The binder covers a largely acidic surface of the Sel1 repeat-containing protein from Haloactinospora alba, made of several helices, their connecting turns and a proline- and histidine-rich loop near the N terminus. The structures and binding effects described here all come from computation, not measurement.

Target sequence: MTINATQCGHTLTMHIPHNHSPEQSPEPEVEQLYTAANAGGTDAMVSLGLLLGEQDRPTEAEHWWQAAARGGDPAAACNLGNLLHTRGRPKEAEHWLQLAADQGYA

Starting antibody Fv: VH: EVQLQQSGPELVQPGASVKISCKTSGYTFTDRSVHWVKQSHGKSLEWIGGILPRKDTTSYKQSFKDKATLTVDKSSSTAYMELNSLTSEDSAVYYCATSDLRYWGQGTLVTVSA VL: DILLTQSPAILSVSPGERVSFSCRASQSIEDLLHWFQQRINGSPRLLIEYASRLASGIPSRFSGSGSGTDFTLTINSVESEDIADYYCQQDMRGIITFGSGTKLEIK

Folding the sequences together gives this model.
């Protein structure tokens, strides 16, 4: 299965096995995202959040996007704001969306 | 308001199969995964797996991979779990829930008679 | 698999007392730890997400703390409606696990 996701100016393209067990070793591309995100790479955190959103894992997506947004990443702030809005937290969403807008994001 | 309504209790014989339904309303069915959770009497909760209807993608806990089959019917916004080759160890309450585990069905009691 | 160990198995307290529930993860799960309440004959109810965020509609007497491997749920002043089983749950890397649970009794 190919994932193509674009949100807040960031695009993820990745090949993921259909119907896989989460206890099995992830695809190497997914492991690379986790490794880079754990090392503090904000681009990897944004990409990982997009992957998790496509898999409908919003709790984990929020975790990574919040980490990147607190580090100042405007794409993460935009993604986080959109997620929080859809999860019924509009005041928190407004905070992050305003931060993204101040840095030129829509 | 988000609601998940499960089918009623099942009394079944060992070796049989059972199919439990979870009818959803109050949200766009294809936007969220439906997860299934087992709770044996007096015991903790065990995650079985989840299915995302928009892609028909499934994820299973390894120990349930050969026991449970998850499917959906998009036209009726209903998720299903089939349990095969039932034994007394499968007697439990089974829940469906949304992916964030915020909304839960009422539970379906499955009793496998000896 | 990440193992969640809850202790004690049973907490017995008087109304108005402060009570704390412990959950320990077998490896770091950062803040991806969530707490649930289950009353007798009820479905699980989300109380706390991300270790410390109070879920919508949950009374402020509930709070959560911790990160990494050690997590605590606290009820500041226990009320009779708080009689229930309490579970921690983690969802790191797409694997969902629940703790063994702690039963709260009012004496």
């Amino acid at each position: 299965m190919t994932i193509n996701a674009t949100q807040c100016g960031h695009t993820l393209t990745m090949h993921i096995p259909h119907n896989h067990s989460p206890e099995q070793s992830p695809e190497p591309e997914v492991e690379q995202l986790y490794t880079a995100a754990n090392a503090g790479g904000t681009d990897a955190m944004v990409s990982l959040g997009l992957l998790l959103g496509e898999q409908d894992r919003p709790t984990e997506a929020e975790h990574w996007w919040q980490a990147a947004a607190r580090g100042g990443d405007p794409a993460a702030a935009c993604n986080l704001g959109n997620l929080l809005h859809t999860r019924g937290r509009p005041k928190e969403a407004e905070h992050w969306l305003q931060l993204a807008a101040d840095q030129g994001y829509a | 308001e988000v609601q998940l309504q499960q089918s009623g209790p099942e009394l079944v014989q060992p070796g049989a199969s059972v199919k439990i339904s979870c009818k959803t309303s109050g949200y766009t069915f294809t936007d969220r995964s439906v997860h299934w959770v087992k709770q044996s009497h007096g015991k903790s909760l065990e995650w079985i797996g989840g299915i995302l209807p928009r892609k028909d993608t499934t994820s299973y806990k390894q120990s349930f991979k050969d026991k449970a089959t998850l499917t959906v019917d998009k036209s009726s916004s209903t998720a299903y779990m089939e349990l095969n080759s039932l034994t007394s160890e499968d007697s439990a309450v089974y829940y469906c829930a949304t992916s964030d585990l915020r909304y839960w069905g009422q539970g379906t009691l499955v009793t496998v008679s000896a | 698999d990440i193992l969640l160990t809850q202790s004690p198995a049973i907490l017995s307290v008087s109304p108005g007392e402060r009570v704390s529930f412990s959950c320990r993860a077998s490896q770091s799960i950062e803040d991806l730890l969530h707490w649930f309440q289950q009353r007798i004959n009820g479905s699980p109810r989300l109380l706390i997400e991300y270790a410390s965020r109070l879920a919508s509609g949950i009374p402020s007497r509930f709070s959560g703390s911790g990160s990494g491997t050690d997590f605590t749920l606290t009820i500041n002043s226990v009320e009779s409606e708080d009689i229930a089983d309490y579970y921690c749950q983690q969802d790191m890397r797409g694997i969902i696990t629940f703790g063994s649970g702690t039963k709260l009794e009012i004496k």

Numbering runs sequentially along each chain. Binder residues are marked VH or VL, and unmarked residues are the target's.

At the outset, VH Ser33 and Ser99 hydrogen-bond to Asp56, while CDR-H2 and the adjoining framework lie along the loop from Asn19 to Glu23. VL covers the helix bearing Thr59, Glu60 and His63. The starting design is the current lead until a mutant outranks it.

The first mutant combines VH serine 33 to asparagine, VH threonine 57 to histidine and VL arginine 93 to asparagine, and it ranks worse. It has no reliable pose, so only the old contacts offer clues. VH Ser33 binds Asp56 through its backbone, VH Thr57 rests on Met1, and VL Arg93 pairs with Glu31 while lying against Tyr34. Asparagine lacks the charge for that salt bridge, which may contribute.

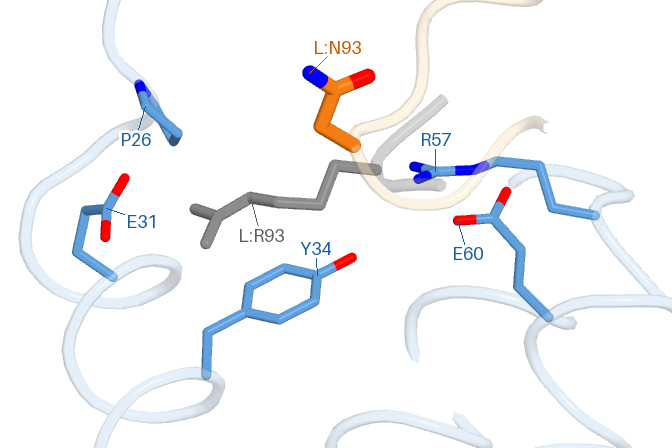
VL arginine 93 to asparagine, overlaid on the earlier pose near Glu31 and Tyr34, with the old side chain gray, the new one orange and target residues blue. Dashes in these pictures mark polar contacts in a single prediction; only those that persist from model to model count as bonds in the text.

With VH aspartate 56 to histidine, VH aspartate 100 to tyrosine and VL aspartate 91 to asparagine, the modelled interface deteriorates sharply. In the lead, VH Asp56 grazes His18 and Asn19, VH Asp100 brushes Pro58, Thr59 and Arg87, and VL Asp91 sits against Thr59. The new rings may be too bulky, but the mutant's placement is too uncertain to tell.

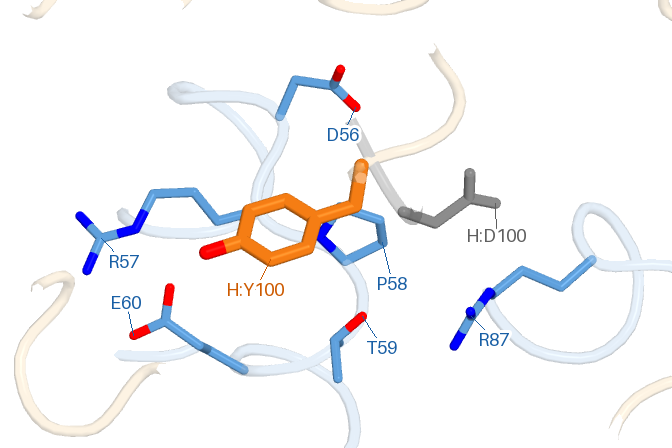
VH aspartate 100 to tyrosine, overlaid on the earlier pose near Pro58, Thr59 and Arg87.

Pairing VH aspartate 56 to tyrosine with VL arginine 93 to histidine is computed to be strongly unfavorable, and no dependable pose emerges. VH Asp56 contributes little direct contact, so the clearer suspect is the loss of VL Arg93: histidine is shorter and mostly neutral, a poor partner for Glu31.

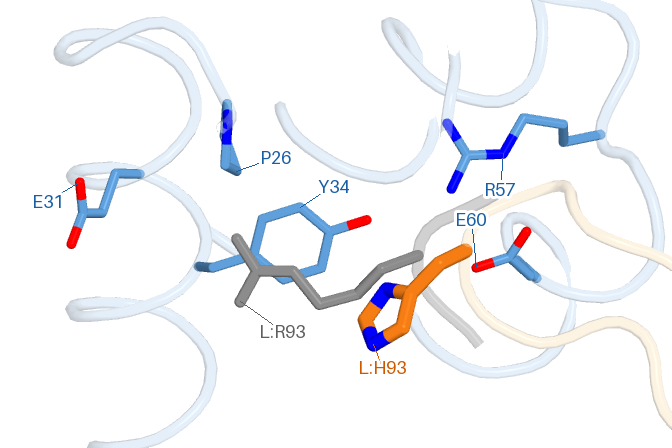
VL arginine 93 to histidine, with Glu31, Tyr34 and Glu60.

VL isoleucine 29 to leucine with VL glutamate 30 to glycine ranks better. VL Leu29 just reaches His63, where isoleucine made no steady contact, but glycine gives up the glutamate's hydrogen bond and packing with that histidine. The contacts do not explain the gain, though shedding an acid beside an acidic target could help. Both mutations carry forward into the current lead.

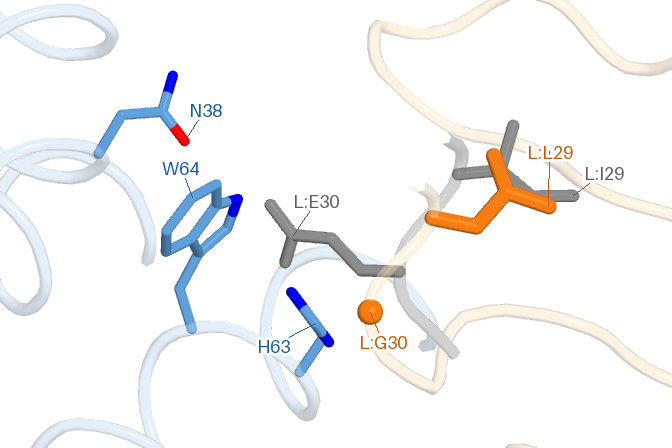
VL isoleucine 29 to leucine and glutamate 30 to glycine, with Asn38, His63 and Trp64.

On adding VH arginine 54 to lysine, VL alanine 55 to glutamine and VL isoleucine 95 to arginine, the modelled interface improves. VH Arg54 only skims Glu54 by now, and neither VH Lys54 nor VL Gln55 makes steady contact. VL Ile95 simply packed on Pro22 and Glu23, whereas arginine keeps the proline contact and hydrogen-bonds to the backbone of both. That is a plausible source of the gain, as is a new salt bridge from VH Asp100 to Arg87. This mutant becomes the current lead.

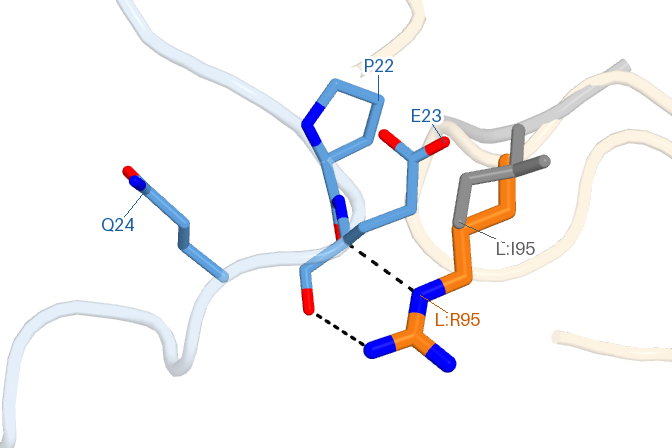
VL isoleucine 95 to arginine, with Pro22, Glu23 and Gln24.

VH aspartate 31 to tyrosine plus VL aspartate 91 to lysine ranks much worse, with no trustworthy pose. VH Asp31 hardly meets Asp56, while VL Asp91 lies against Thr59 and near the like-charged Glu60. Lysine should suit that glutamate electrostatically, so size at either mutated site may matter more.

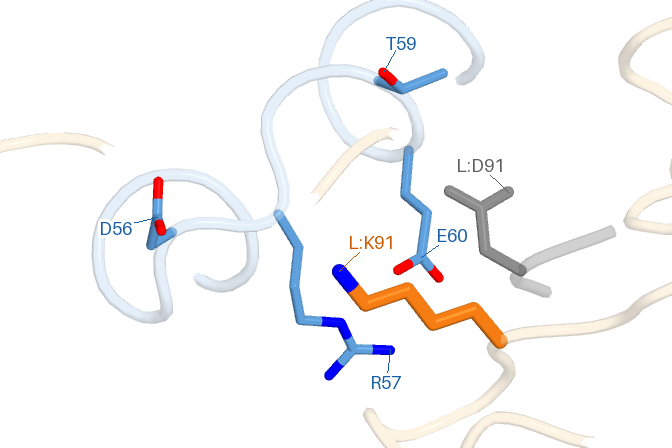
VL aspartate 91 to lysine, with Asp56, Thr59 and Glu60.

The combination of VH aspartate 31 to lysine, VH leucine 52 to tyrosine and VL leucine 29 to tyrosine is computed to be unfavorable. VH Lys31 stays at the fringe of Asp56, and VH Tyr52 covers Gln55 and Asp56 as leucine did. VL Tyr29 loses the light touch on His63, and VH Lys55 stops packing on Glu54. The larger side chains seem to find no new partners.

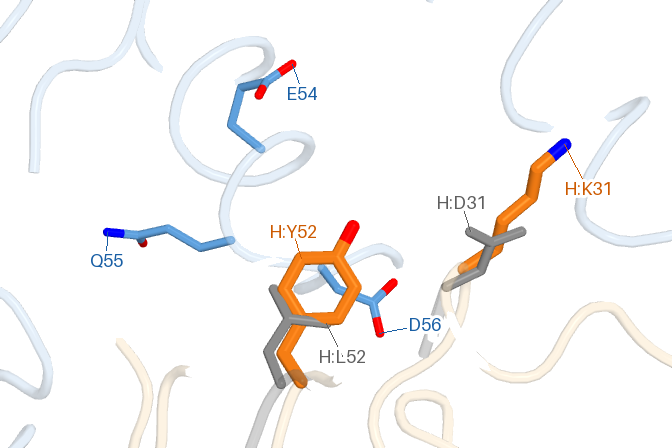
VH leucine 52 to tyrosine and aspartate 31 to lysine, with Glu54, Gln55 and Asp56.

When VL takes aspartate 91 to asparagine, methionine 92 to proline and arginine 95 to isoleucine, the modelled interface deteriorates badly. No pose is convincing. Isoleucine cannot supply the arginine's side-chain hydrogen bonds to Pro22 and Glu23. VL Met92 only grazes Glu60, but proline could distort CDR-L3 just ahead of the backbone groups that bind that glutamate.

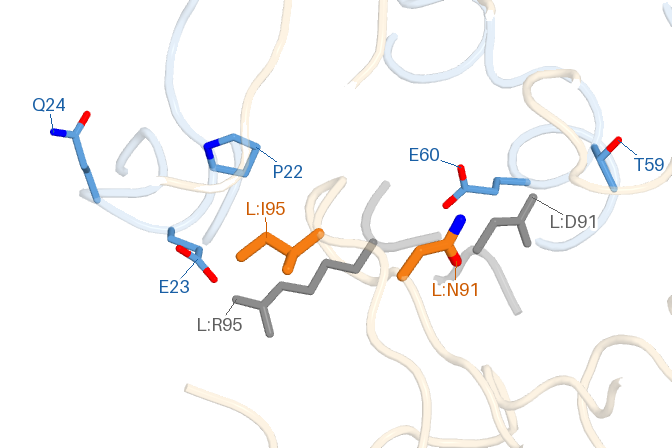
VL arginine 95 to isoleucine and aspartate 91 to asparagine, with Pro22, Glu23, Thr59 and Glu60.

VH arginine 32 to glutamate together with VL tyrosine 50 to leucine ranks far worse and cannot be placed reliably. VL Tyr50 spreads over Thr59, Glu62 and His63 and hydrogen-bonds to Arg87 and the Thr59 backbone. Leucine offers neither ring nor hydroxyl, a likely cost. The VH mutation also puts an acid at the edge of Asp56.

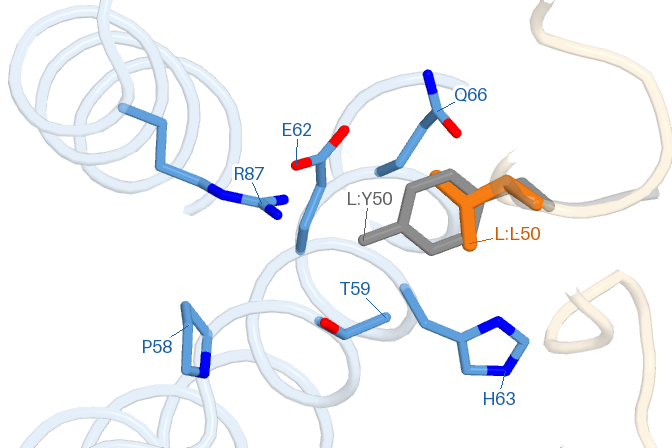
VL tyrosine 50 to leucine, overlaid on the earlier pose near Thr59, Glu62, His63 and Arg87.

A mutant with VH aspartate 100 to glutamate, VL alanine 51 to valine and VL arginine 93 to tyrosine is computed to be highly unfavorable. Its pose is unresolved. VL Ala51 has no steady contact to lose, but the longer acid may misalign the salt bridge to Arg87, and tyrosine, like the earlier replacements for VL Arg93, brings no positive charge to Glu31.

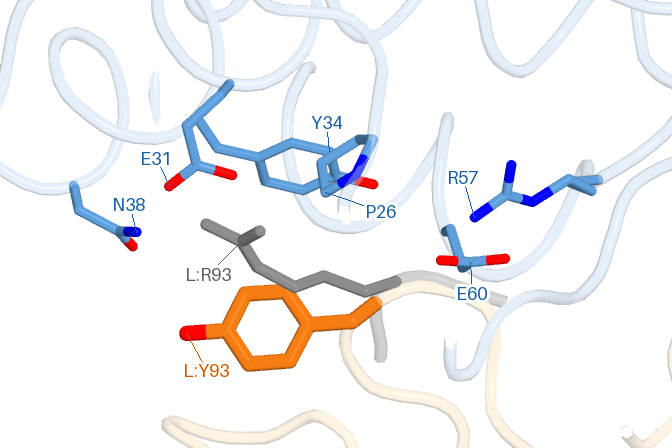
VL arginine 93 to tyrosine, overlaid on the earlier pose near Glu31, Tyr34 and Glu60.

The modelled interface deteriorates greatly with VH serine 33 to lysine, VL leucine 32 to isoleucine and VL glycine 94 to phenylalanine, leaving no credible pose. VL Leu32 normally rests on His63, while VH Ser33 and VL Gly94 bring their backbones up to Asp56 and Glu60, respectively. Such close approaches probably leave little room for large side chains.

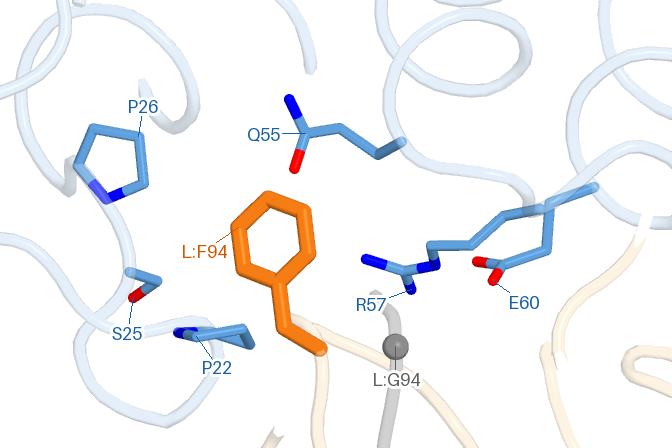
VL glycine 94 to phenylalanine, with Pro22, Arg57 and Glu60.

VL aspartate 91 to glutamine with VL methionine 92 to aspartate ranks worse. VL Gln91 removes a like charge and packs on Thr59 and Glu60, but VL Asp92 puts a new acid at the margin of Glu60. Farther off, VL Tyr50 loses its hydrogen bond to Arg87 and VL Arg53 its salt bridge to Glu92, suggesting a shifted fit.

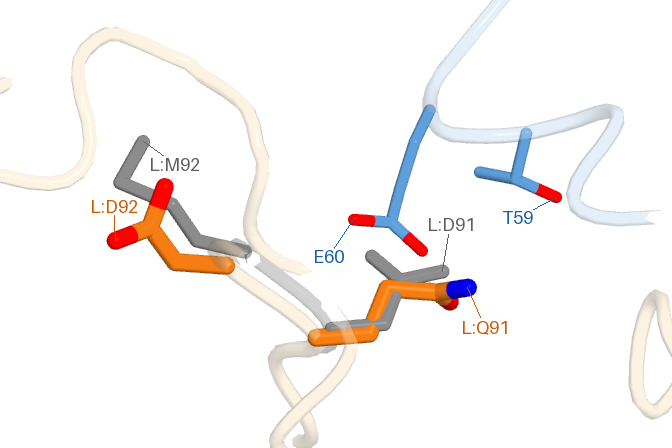
VL aspartate 91 to glutamine and methionine 92 to aspartate, with Thr59 and Glu60.

Combining VH arginine 102 to glutamate, VL leucine 32 to valine and VL aspartate 91 to glutamate is computed to be very unfavorable. The pose is uncertain. Removing VH Arg102 should ease repulsion from Arg87, but valine may fall short of His63, and VL Glu91 keeps a negative charge near Glu60 on a longer arm.

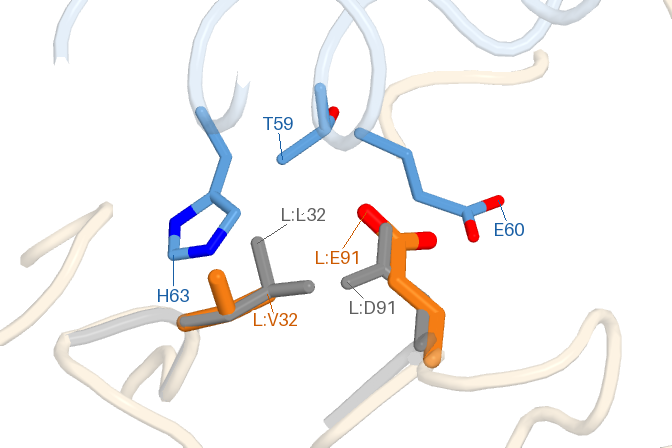
VL aspartate 91 to glutamate and leucine 32 to valine, overlaid on the earlier pose near Thr59, Glu60 and His63.

In VH, aspartate 31 to glycine, arginine 32 to asparagine and leucine 52 to tyrosine together rank much worse. VH positions 31 and 32 still skim Asp56, and the tyrosine again covers Gln55 and Asp56. Nearby, VH Thr57 lifts off Met1 and His18, and VH Lys55 stops packing on Glu54. CDR-H2 may be displaced, though these changes hardly account for so large a drop.

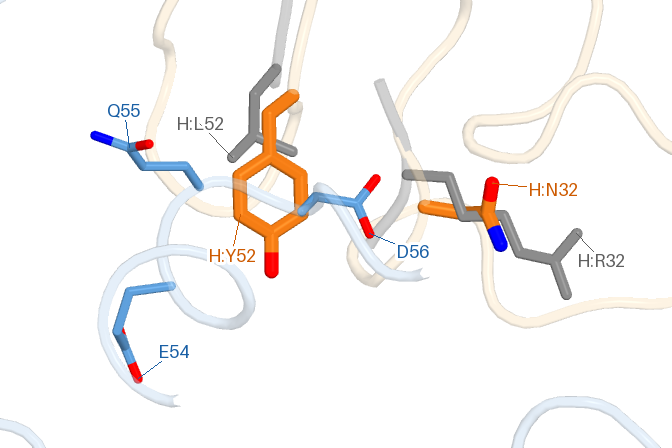
VH leucine 52 to tyrosine and arginine 32 to asparagine, with Glu54, Gln55 and Asp56.

With VH aspartate 31 to serine, VH arginine 102 to glutamate and VL aspartate 91 to asparagine, the modelled interface improves. VH Ser31 remains peripheral to Asp56, and VH Glu102 makes no steady contact but removes the like charge near Arg87. VL Asn91 ends the repulsion from Glu60 and hydrogen-bonds to Thr59, although VL Tyr50 loses its own bond to that residue's backbone. Charge relief is the likely benefit. VH Glu102 and VL Asn91 both appeared in poorer mutants, so their effect probably depends on the accompanying mutations. All three enter the current lead.

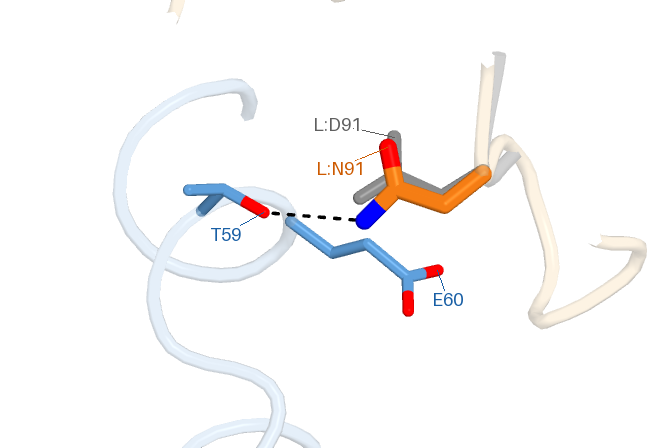
VL aspartate 91 to asparagine, with Thr59 and Glu60.

VH serine 31 to lysine, VH aspartate 56 to glycine and VL asparagine 91 to glutamine are jointly computed to be strongly unfavorable, and no firm pose results. In the lead, the VH Asp56 backbone now binds His18, and glycine could loosen that turn. Glutamine may be too long to reproduce the VL Asn91 hydrogen bond to Thr59.

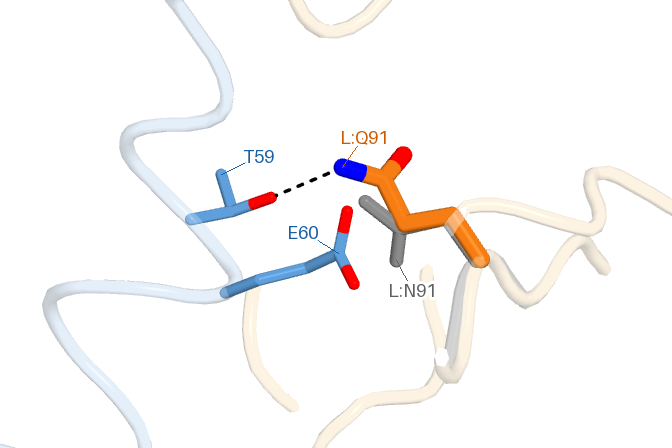
VL asparagine 91 to glutamine, with Thr59 and Glu60.

The mutant carrying VL aspartate 31 to glutamine and VL asparagine 91 to tyrosine ranks far worse. VL Gln31 loses a faint contact with Gln66, and VL Tyr91 trades the Thr59 hydrogen bond for packing on Arg57. VL His34 and Glu49 come off Thr59, and VL Gly94 releases Glu60, as though the ring were wedging VL away from the helix.

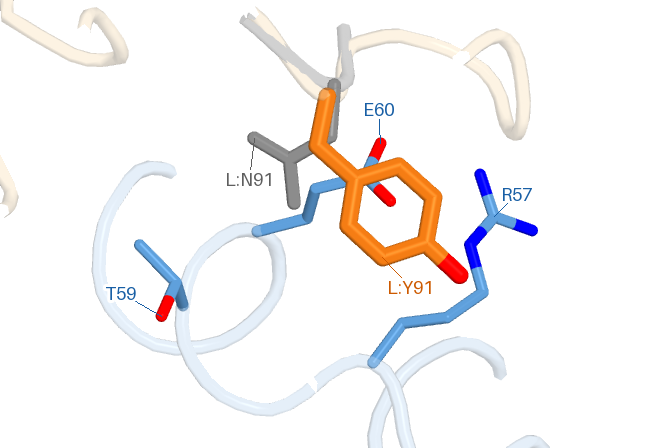
VL asparagine 91 to tyrosine, with Arg57, Thr59 and Glu60.

For VH arginine 32 to lysine, VH valine 34 to isoleucine and VL methionine 92 to proline, the modelled interface deteriorates severely, with no reliable pose. The original residues make marginal contacts at most, so lost interactions explain little. The VH mutations are conservative, which points tentatively to proline disturbing CDR-L3 again.

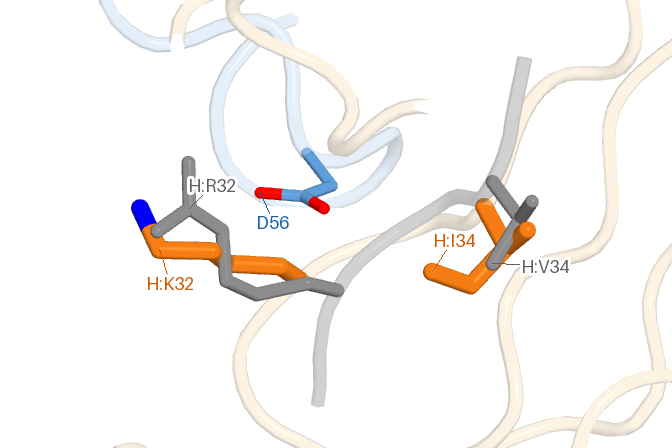
VH arginine 32 to lysine and valine 34 to isoleucine, with Asp56.

The best design overall therefore carries VH Ser31, Lys54 and Glu102 with VL Leu29, Gly30, Gln55, Asn91 and Arg95. It ranks far better than the start, and its predicted interface is moderately confident.

Final design: VH: EVQLQQSGPELVQPGASVKISCKTSGYTFTSRSVHWVKQSHGKSLEWIGGILPKKDTTSYKQSFKDKATLTVDKSSSTAYMELNSLTSEDSAVYYCATSDLEYWGQGTLVTVSA VL: DILLTQSPAILSVSPGERVSFSCRASQSLGDLLHWFQQRINGSPRLLIEYASRLQSGIPSRFSGSGSGTDFTLTINSVESEDIADYYCQQNMRGRITFGSGTKLEIK

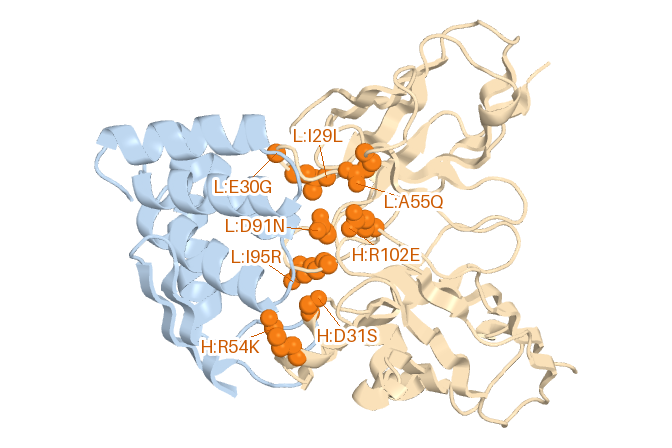
The whole final complex, with the target pale blue, the binder pale orange and side chains that differ from the start as orange spheres.

Since every mutant changes several residues, the preferences at single positions remain inferences. Around Thr59 and Glu60, the predictions favor a compact, neutral hydrogen-bonding residue at VL 91 and glycine at VL 94, with VL Leu32 and Tyr50 covering the helix near His63. They favor arginine at VL 93 for Glu31 and Tyr34, and at VL 95 for the backbone at Pro22.

On the VH side, the modelled interface relies on small hydroxyl residues at 33 and 99 for Asp56, leucine at 52, and backbone pairing from VH Thr58 and Tyr60 to the loop around His20. Charges are matched locally: VH Lys55 meets Glu54, VL Arg53 meets Glu62 and Glu92, and VH Asp100 and VL Glu49 meet Arg87. The predictions argue against long or bulky side chains at VL 91 and 94, tyrosine at VH 52, proline at VL 92, acids beside Glu60 and positive charge near Arg87.